User: The target is a STAS/SEC14 domain-containing protein from Hymenobacter.

Target sequence: MLEDTKHYFSNAVGSVLYVPGSFVYLHWTGEPLRTAELRALYIHARNLLLRYKLRRILADHRAMPAAFAPADLGWLLSEWFPNMVEKIPQVRYAALPNQHPERRLHTDEVVQALRRYAEVAIFEDIAPATAWLKAE

Starting nanobody, numbered sequentially along the chain: EVQLVESGGGVVQPGRSLRLSCAASGFTFPSGLQSWVRQAPGKGLEWIGDILYSGVTVYNPSLKSLVTISRDDSTNTLYLQMNSLRAEDTAIYYCAKFEYKSGKELELWGKGTLVTVSS

Backbone model:
């Protein structure tokens, strides 16, 4: 269970929260994805990192209803991540992959692409992910 | 046995274009993150770009305007198109595949192909 979280932004497809002084938490509702709402979540997550000088992200994809569309994945890898790490050094990114194994296709290659920009790891549950995010 | 074999290197004049190939065996594309990396004489490894299973490409910003990565899944071949070659593009060019499974980083490298840009 995540303790001490504060809500920052929600829309039909997901929510962005944070643990003060610690990390940003992003998770999905399970509703069908649309590009505008998906990108809004990521824009708000980046704004939250900048506003509160955070550098840790927990991306909880367990309830995500589908894989990223190619255009949205391209935007994340070519625009969102590079622009974020330009302003925020030493980003740590923990991912919880989709709860359905058949929806986890290609997660490993996305992780490797993200490692061009950030320290990245995958976990099955929140507790080990948050422990890794907080570790010094 | 899983292998990556680069080809298409050689001596080429400045200003010309060159396409390198990387043949995969022992597995079928798409599989893992496929990448091009180069190493100039006396320098470290320089990442050129990646291609994901979806066809999404990501490039080193300093090389983005000079290179194009593509993949032909029917022939299990990865390509690197390089344009307007300069002497500083002289390097050994490697094809690589990266995976992250069960907390482990797994990588497969080809032996490389030499490109020499010279008059």
């Amino acid at each position: 269970m995540l303790e001490d979280t504060k809500h920052y932004f929600s829309n039909a497809v997901g929510s962005v929260l944070y643990v003060p002084g610690s990390f940003v938490y992003l998770h999905w509702t399970g509703e069908p994805l649309r590009t505008a709402e998906l990108r809004a979540l990521y824009i708000h997550a980046r704004n939250l990192l900048l506003r509160y000088k955070l550098r840790r992200i927990l991306a909880d994809h367990r309830a995500m209803p589908a894989a990223f569309a190619p255009a949205d994945l391209g935007w994340l890898l070519s625009e969102w991540f590079p622009n974020m790490v330009e302003k925020i050094p030493q980003v740590r990114y923990a991912a919880l992959p989709n709860q359905h194994p058949e929806r986890r296709l290609h997660t490993d290659e996305v992780v490797q692409a993200l490692r061009r920009y950030a320290e990245v790891a995958i976990f099955e549950d929140i507790a080990p992910a948050t422990a890794w995010l907080k570790a010094e | 046995e899983v292998q990556l074999v680069e080809s298409g290197g050689g001596v080429v004049q400045p200003g010309r274009s060159l396409r390198l190939s990387c043949a995969a065996s022992g597995f079928t594309f798409p599989s893992g993150l496929q990448s091009w990396v180069r190493q100039a004489p006396g320098k470290g490894l320089e990442w050129i770009g990646d291609i994901l299973y979806s066809g999404v490409t990501v490039y080193n910003p300093s090389l983005k305007s000079l290179v194009t990565i593509s993949r032909d899944d029917s022939t299990n071949t990865l390509y690197l198109q390089m344009n307007s070659l300069r002497a500083e593009d002289t390097a050994i060019y490697y094809c690589a595949k990266f995976e992250y499974k069960s907390g482990k980083e797994l990588e497969l490298w080809g032996k490389g192909t030499l490109v020499t840009v010279s008059s």

Reply: The structures and binding effects here all come from computation rather than measurement.

User: The first trial is Leu106Ser, in the binder's CDR3. What happens?

Reply: Predicted binding is essentially unchanged. Neither leucine nor serine keeps a stable contact with the target here. A salt bridge appears elsewhere, between binder Lys64 and target Glu79, without evident benefit. The starting design remains the running best.

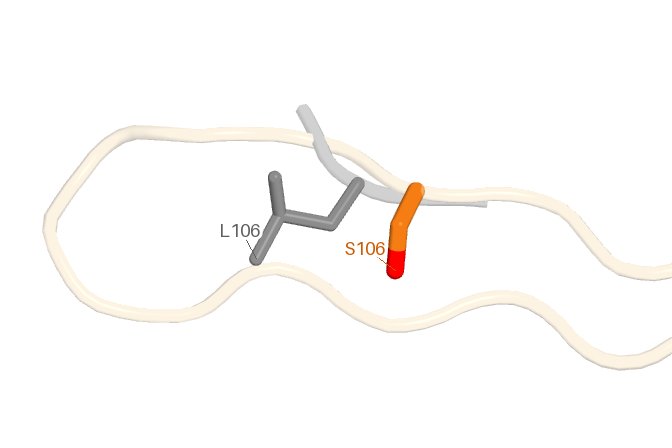
Leu106Ser, with the old side chain gray and the new one orange; target residues, blue in close-ups, are too distant to appear. In every panel, a dashed line is a polar contact in that particular model; some don't hold up in repeat predictions, and the text doesn't count them.

User: What about Tyr53Glu, in CDR2?

Reply: Predicted affinity falls sharply. The tyrosine rests against target His106 and makes a backbone hydrogen bond to target Glu109. The variant has no reliable modelled pose, but losing the ring and placing a negative charge near that glutamate could both be costly. Tyrosine stays.

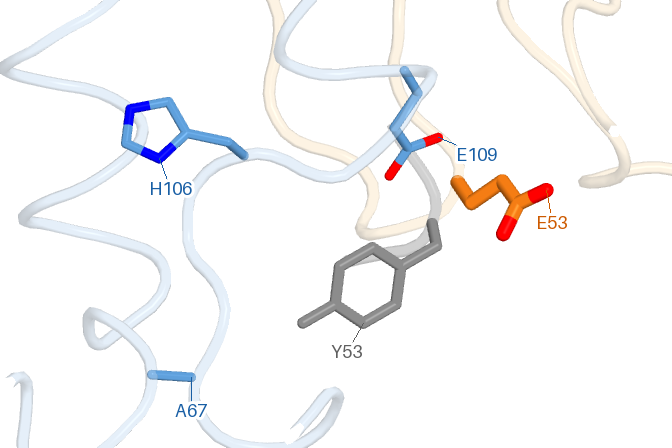
Tyr53Glu with target Ala67, His106 and Glu109.

User: And Ser35Arg/Leu52Ile, in CDR1 and CDR2?

Reply: The pair is predicted to bind more weakly and is dropped. Binder Ser35 hydrogen-bonds to target Arg116, while binder Leu52 touches target Leu77, Glu109 and Val110. The new contacts are uncertain because the variant cannot be placed reliably. Arginine may repel Arg116, or isoleucine may fit poorly, but the trial does not separate the two.

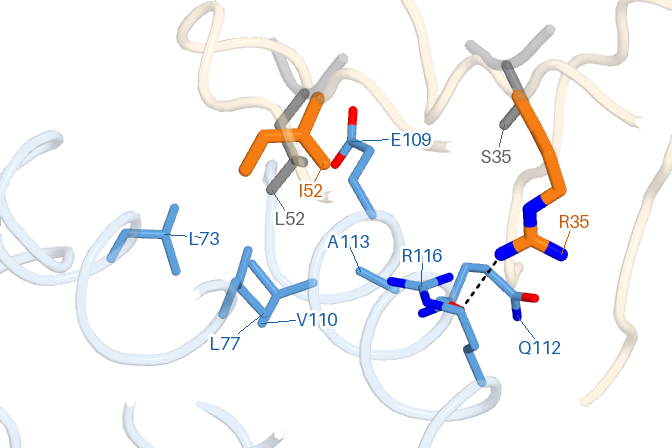
Ser35Arg/Leu52Ile with target residues including Leu77, Glu109, Val110 and Arg116.

User: What does Phe98Leu do in CDR3?

Reply: It leaves predicted affinity about level, so it is not kept. Phenylalanine lies against target Gln112, whereas leucine only grazes target Arg116. This suggests that the ring contributes little.

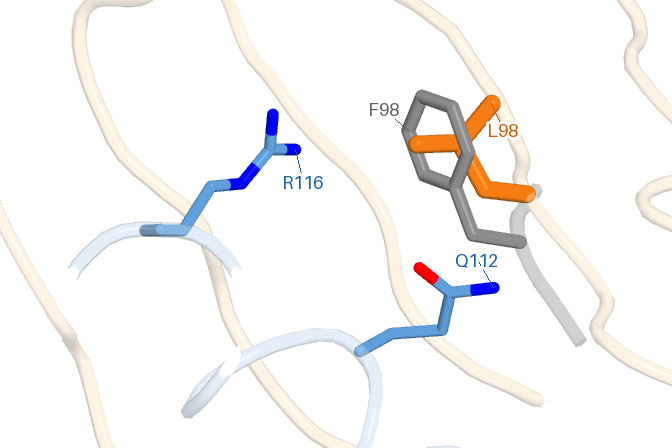
Phe98Leu with target Gln112 and Arg116.

User: How does Leu52Lys fare?

Reply: Predicted binding is greatly reduced, and leucine stays. It occupies a largely nonpolar patch formed by target Leu77 and Val110, beside Glu109. No dependable pose emerges for lysine. Burying its charge plausibly costs more than pairing with the glutamate could repay.

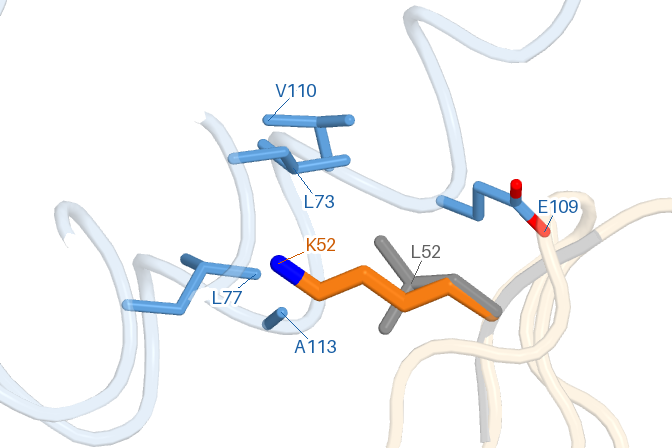
Leu52Lys laid onto the earlier design's pose, with target Leu73, Leu77, Glu109, Val110 and Ala113.

User: What about Glu105Pro/Glu107Asp, both in CDR3?

Reply: Predicted affinity rises substantially, making this the running best. Beforehand, binder Glu105 touches target Gln112 and forms a salt bridge with target Arg115, while binder Glu107 has no lasting partner. Afterwards, proline sits against Arg115 and Asp107 takes over the salt bridge.

The arginine thus gets both a nonpolar neighbour and a countercharge, and proline may also stiffen the loop, though neither substitution can be credited alone. Elsewhere, binder Tyr53 shifts from target His106 to Leu105, and binder Leu52 leaves target Val110.

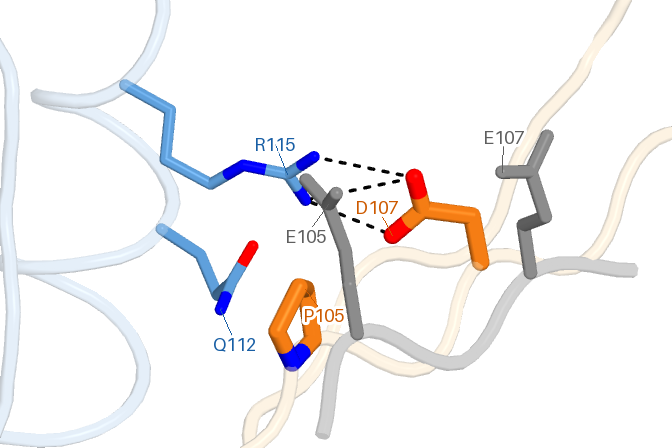
Glu105Pro/Glu107Asp with target Gln112 and Arg115.

User: On that design, what does Phe98Ile do?

Reply: Predicted binding is reduced, so phenylalanine remains. Both side chains touch target Gln112, and the contacts do not explain the difference. Isoleucine branches next to the backbone, which might suit this loop poorly.

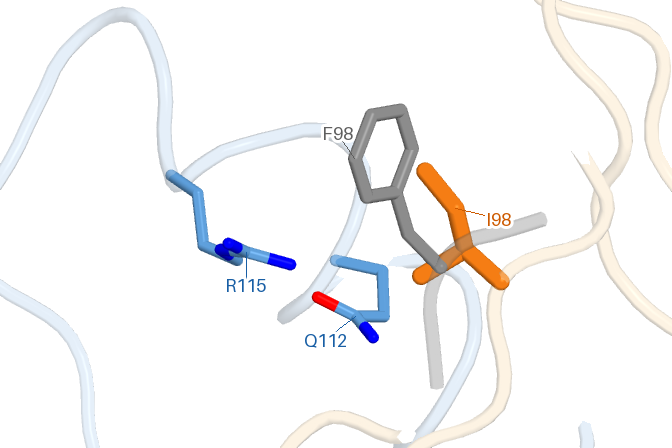
Phe98Ile with target Gln112 and Arg115.

User: And Tyr53Lys?

Reply: This variant is predicted to bind far more weakly and is set aside. Lysine keeps the backbone hydrogen bond to target Glu109, but leans on that residue instead of target Leu105.

The surrounding interface shifts too. Binder Val56 gains target Leu73 and Gly74, and binder Thr57 makes a backbone hydrogen bond to target Ser78. Meanwhile, binder Leu33, Leu52 and Tyr100 lose target Ala113, Leu73 and Val111, respectively. A positive charge near Glu109 apparently cannot make up for the disturbed packing.

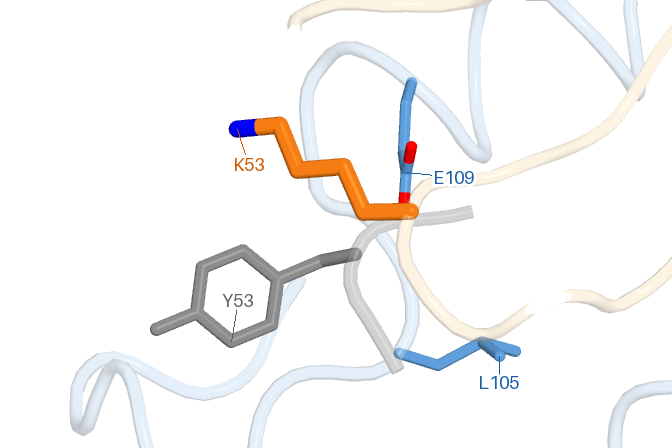
Tyr53Lys with target Leu105 and Glu109.

User: What comes of Tyr100Phe/Leu106Ser, in CDR3?

Reply: Predicted binding is improved, and both substitutions join the running best. Phenylalanine meets target Val111, Gln112 and Ile122 just as tyrosine does, and binder position 106 still has no stable contact.

Removing the hydroxyl may suit this mostly nonpolar patch. Leu106Ser alone is neutral in the starting design, which points toward Tyr100Phe, but the loop now differs, so that remains an inference.

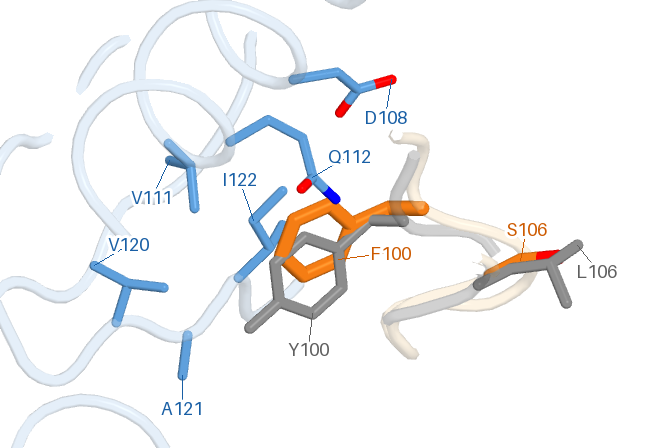
Tyr100Phe/Leu106Ser with target residues including Val111, Gln112 and Ile122.

User: How about Phe98Ser/Pro105Gln?

Reply: Predicted affinity falls steeply, and neither is kept. Serine retains the contact with target Gln112 and adds a hydrogen bond to target Arg115. Glutamine touches Arg115, as proline does, and also lies against Gln112 and hydrogen-bonds to it.

These added contacts do not account for the loss. New hydrogen bonds must repay the cost of stripping water from polar groups, and removing proline may loosen the loop. Either substitution, or both, could be responsible.

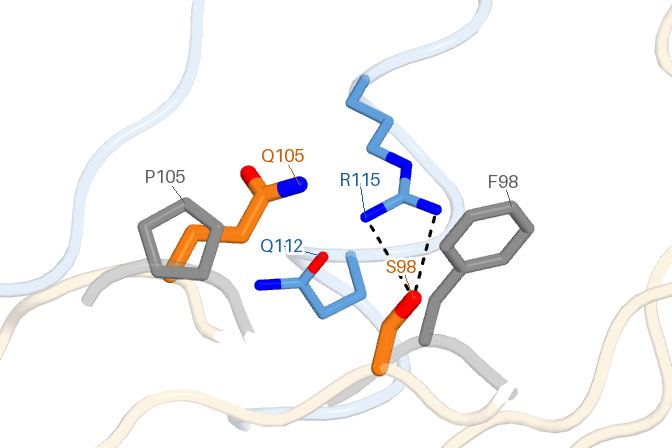
Phe98Ser/Pro105Gln with target Gln112 and Arg115.

User: What happens with Leu33Asn/Val56Thr, in CDR1 and CDR2?

Reply: Predicted binding is much reduced, leaving the running best as it is. Binder Leu33 lies against target Glu109 and Ala113, and binder Val56 against target Pro70. The variant's pose is too uncertain to read. Both replacements are similar in size but more polar, suggesting that at least one site needs a nonpolar surface.

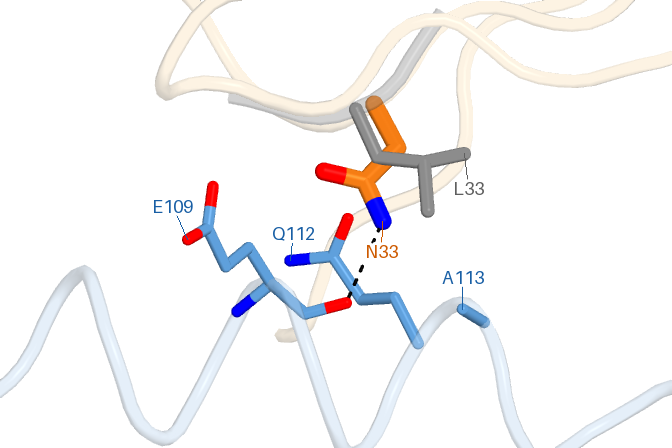
Leu33Asn with target Glu109, Gln112 and Ala113.

User: And Phe98Ala?

Reply: The design is predicted to bind more tightly and becomes the running best. Alanine still touches target Gln112, and the gains lie further along CDR3. Binder Phe100 reaches target Asp108, binder Pro105 reaches target Val120, and binder Gly103 forms a backbone-to-backbone hydrogen bond with target Ile122.

Removing bulk may let the loop settle against the strand carrying Val120 and Ile122. That would fit the lack of benefit from the larger leucine and isoleucine. Serine is also small, but it is polar and its trial removes the proline too.

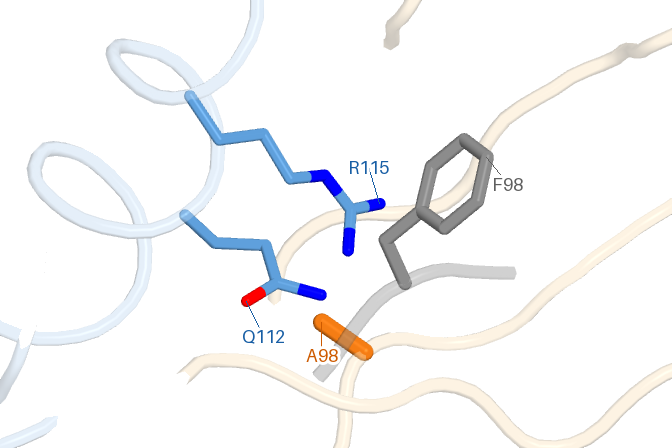
Phe98Ala with target Gln112 and Arg115.

User: What does Asp107Gln do?

Reply: It causes a large fall in predicted affinity, so aspartate stays. The salt bridge to target Arg115 disappears, and the neutral glutamine merely brushes target Gln112. CDR2 also rearranges, gaining contacts with target Pro70, Gly74 and Ser78, while binder Leu52 loses target Leu73 and Leu77 and binder Tyr53 loses target Leu105. The charge pair may help hold the whole binder in position.

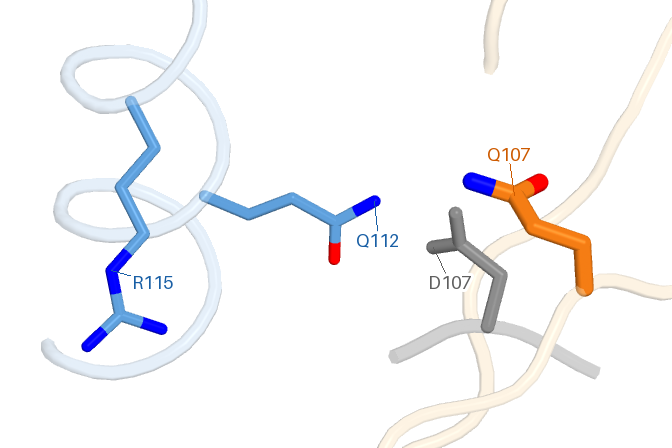
Asp107Gln with target Gln112 and Arg115.

User: How does Tyr53Arg compare?

Reply: Predicted binding is about the same, and the running best keeps tyrosine. Arginine preserves both the contact with target Leu105 and the backbone hydrogen bond to target Glu109. Its flat guanidinium group may stand in for the ring. Since lysine has the same charge and fares badly, shape seems to matter here.

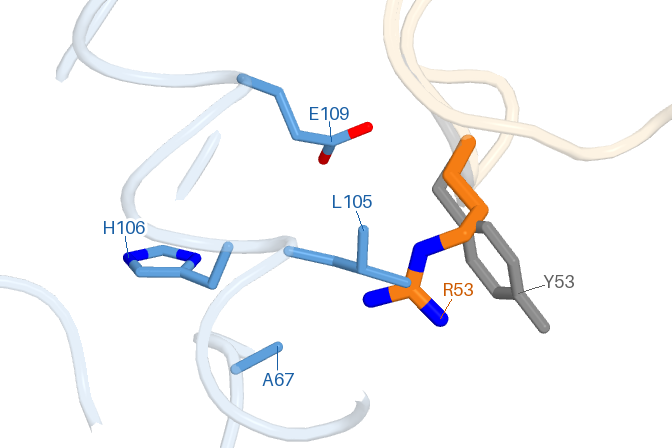
Tyr53Arg with target Ala67, Leu105, His106 and Glu109.

User: What about Phe100Ile?

Reply: Predicted affinity rises, and the substitution is carried forward. Isoleucine keeps phenylalanine's contacts with target Asp108, Gln112 and Ile122 but gives up Glu109. Binder Pro105 gains target Val111, while binder Leu52 loses target Leu77. A more compact hydrophobic side chain may let CDR3 fit more closely between helix and strand.

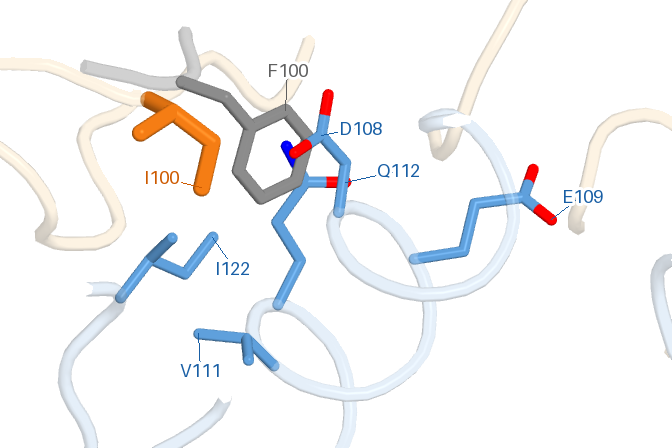
Phe100Ile with target Asp108, Glu109, Val111, Gln112 and Ile122.

User: Where does that leave the design?

Reply: The overall best carries Phe98Ala/Tyr100Ile/Glu105Pro/Leu106Ser/Glu107Asp. It is predicted to bind far more tightly than the starting nanobody, with a confidently modelled interface.

Final sequence: EVQLVESGGGVVQPGRSLRLSCAASGFTFPSGLQSWVRQAPGKGLEWIGDILYSGVTVYNPSLKSLVTISRDDSTNTLYLQMNSLRAEDTAIYYCAKAEIKSGKPSDLWGKGTLVTVSS

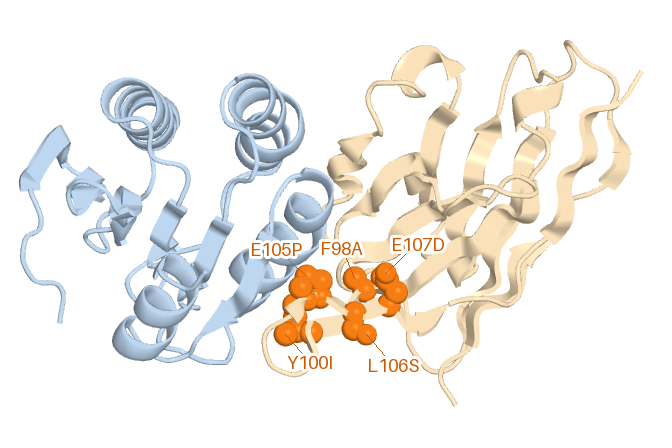
The whole final complex, with the target pale blue, the binder pale orange and side chains that differ from the start as orange spheres.

User: What does this target want from a binder?

Reply: The predictions favor a binder that covers the helical face bearing target Glu109, Gln112, Arg115 and Arg116 and reaches the nearby strand. Each arginine has an acidic partner: binder Asp107 for Arg115, and binder Asp50 for Arg116, supported by binder Ser35 and Trp47.

In CDR3, they favor compact nonpolar side chains: alanine at 98, isoleucine at 100 and proline at 105, the last tested only alongside other substitutions. Binder Glu99 and Gly103 add backbone hydrogen bonds to target Gln112 and Ile122. In CDR1 and CDR2, they favor keeping hydrophobic Leu33, Leu52 and Val56, with tyrosine or arginine at 53 to cover target Leu105.

They argue against lysine at binder position 52, glutamate or lysine at 53, isoleucine at 98 and losing the charge at 107. Ser35Arg/Leu52Ile, Leu33Asn/Val56Thr and Phe98Ser/Pro105Gln are disfavored as pairs, the last despite its extra hydrogen bonds.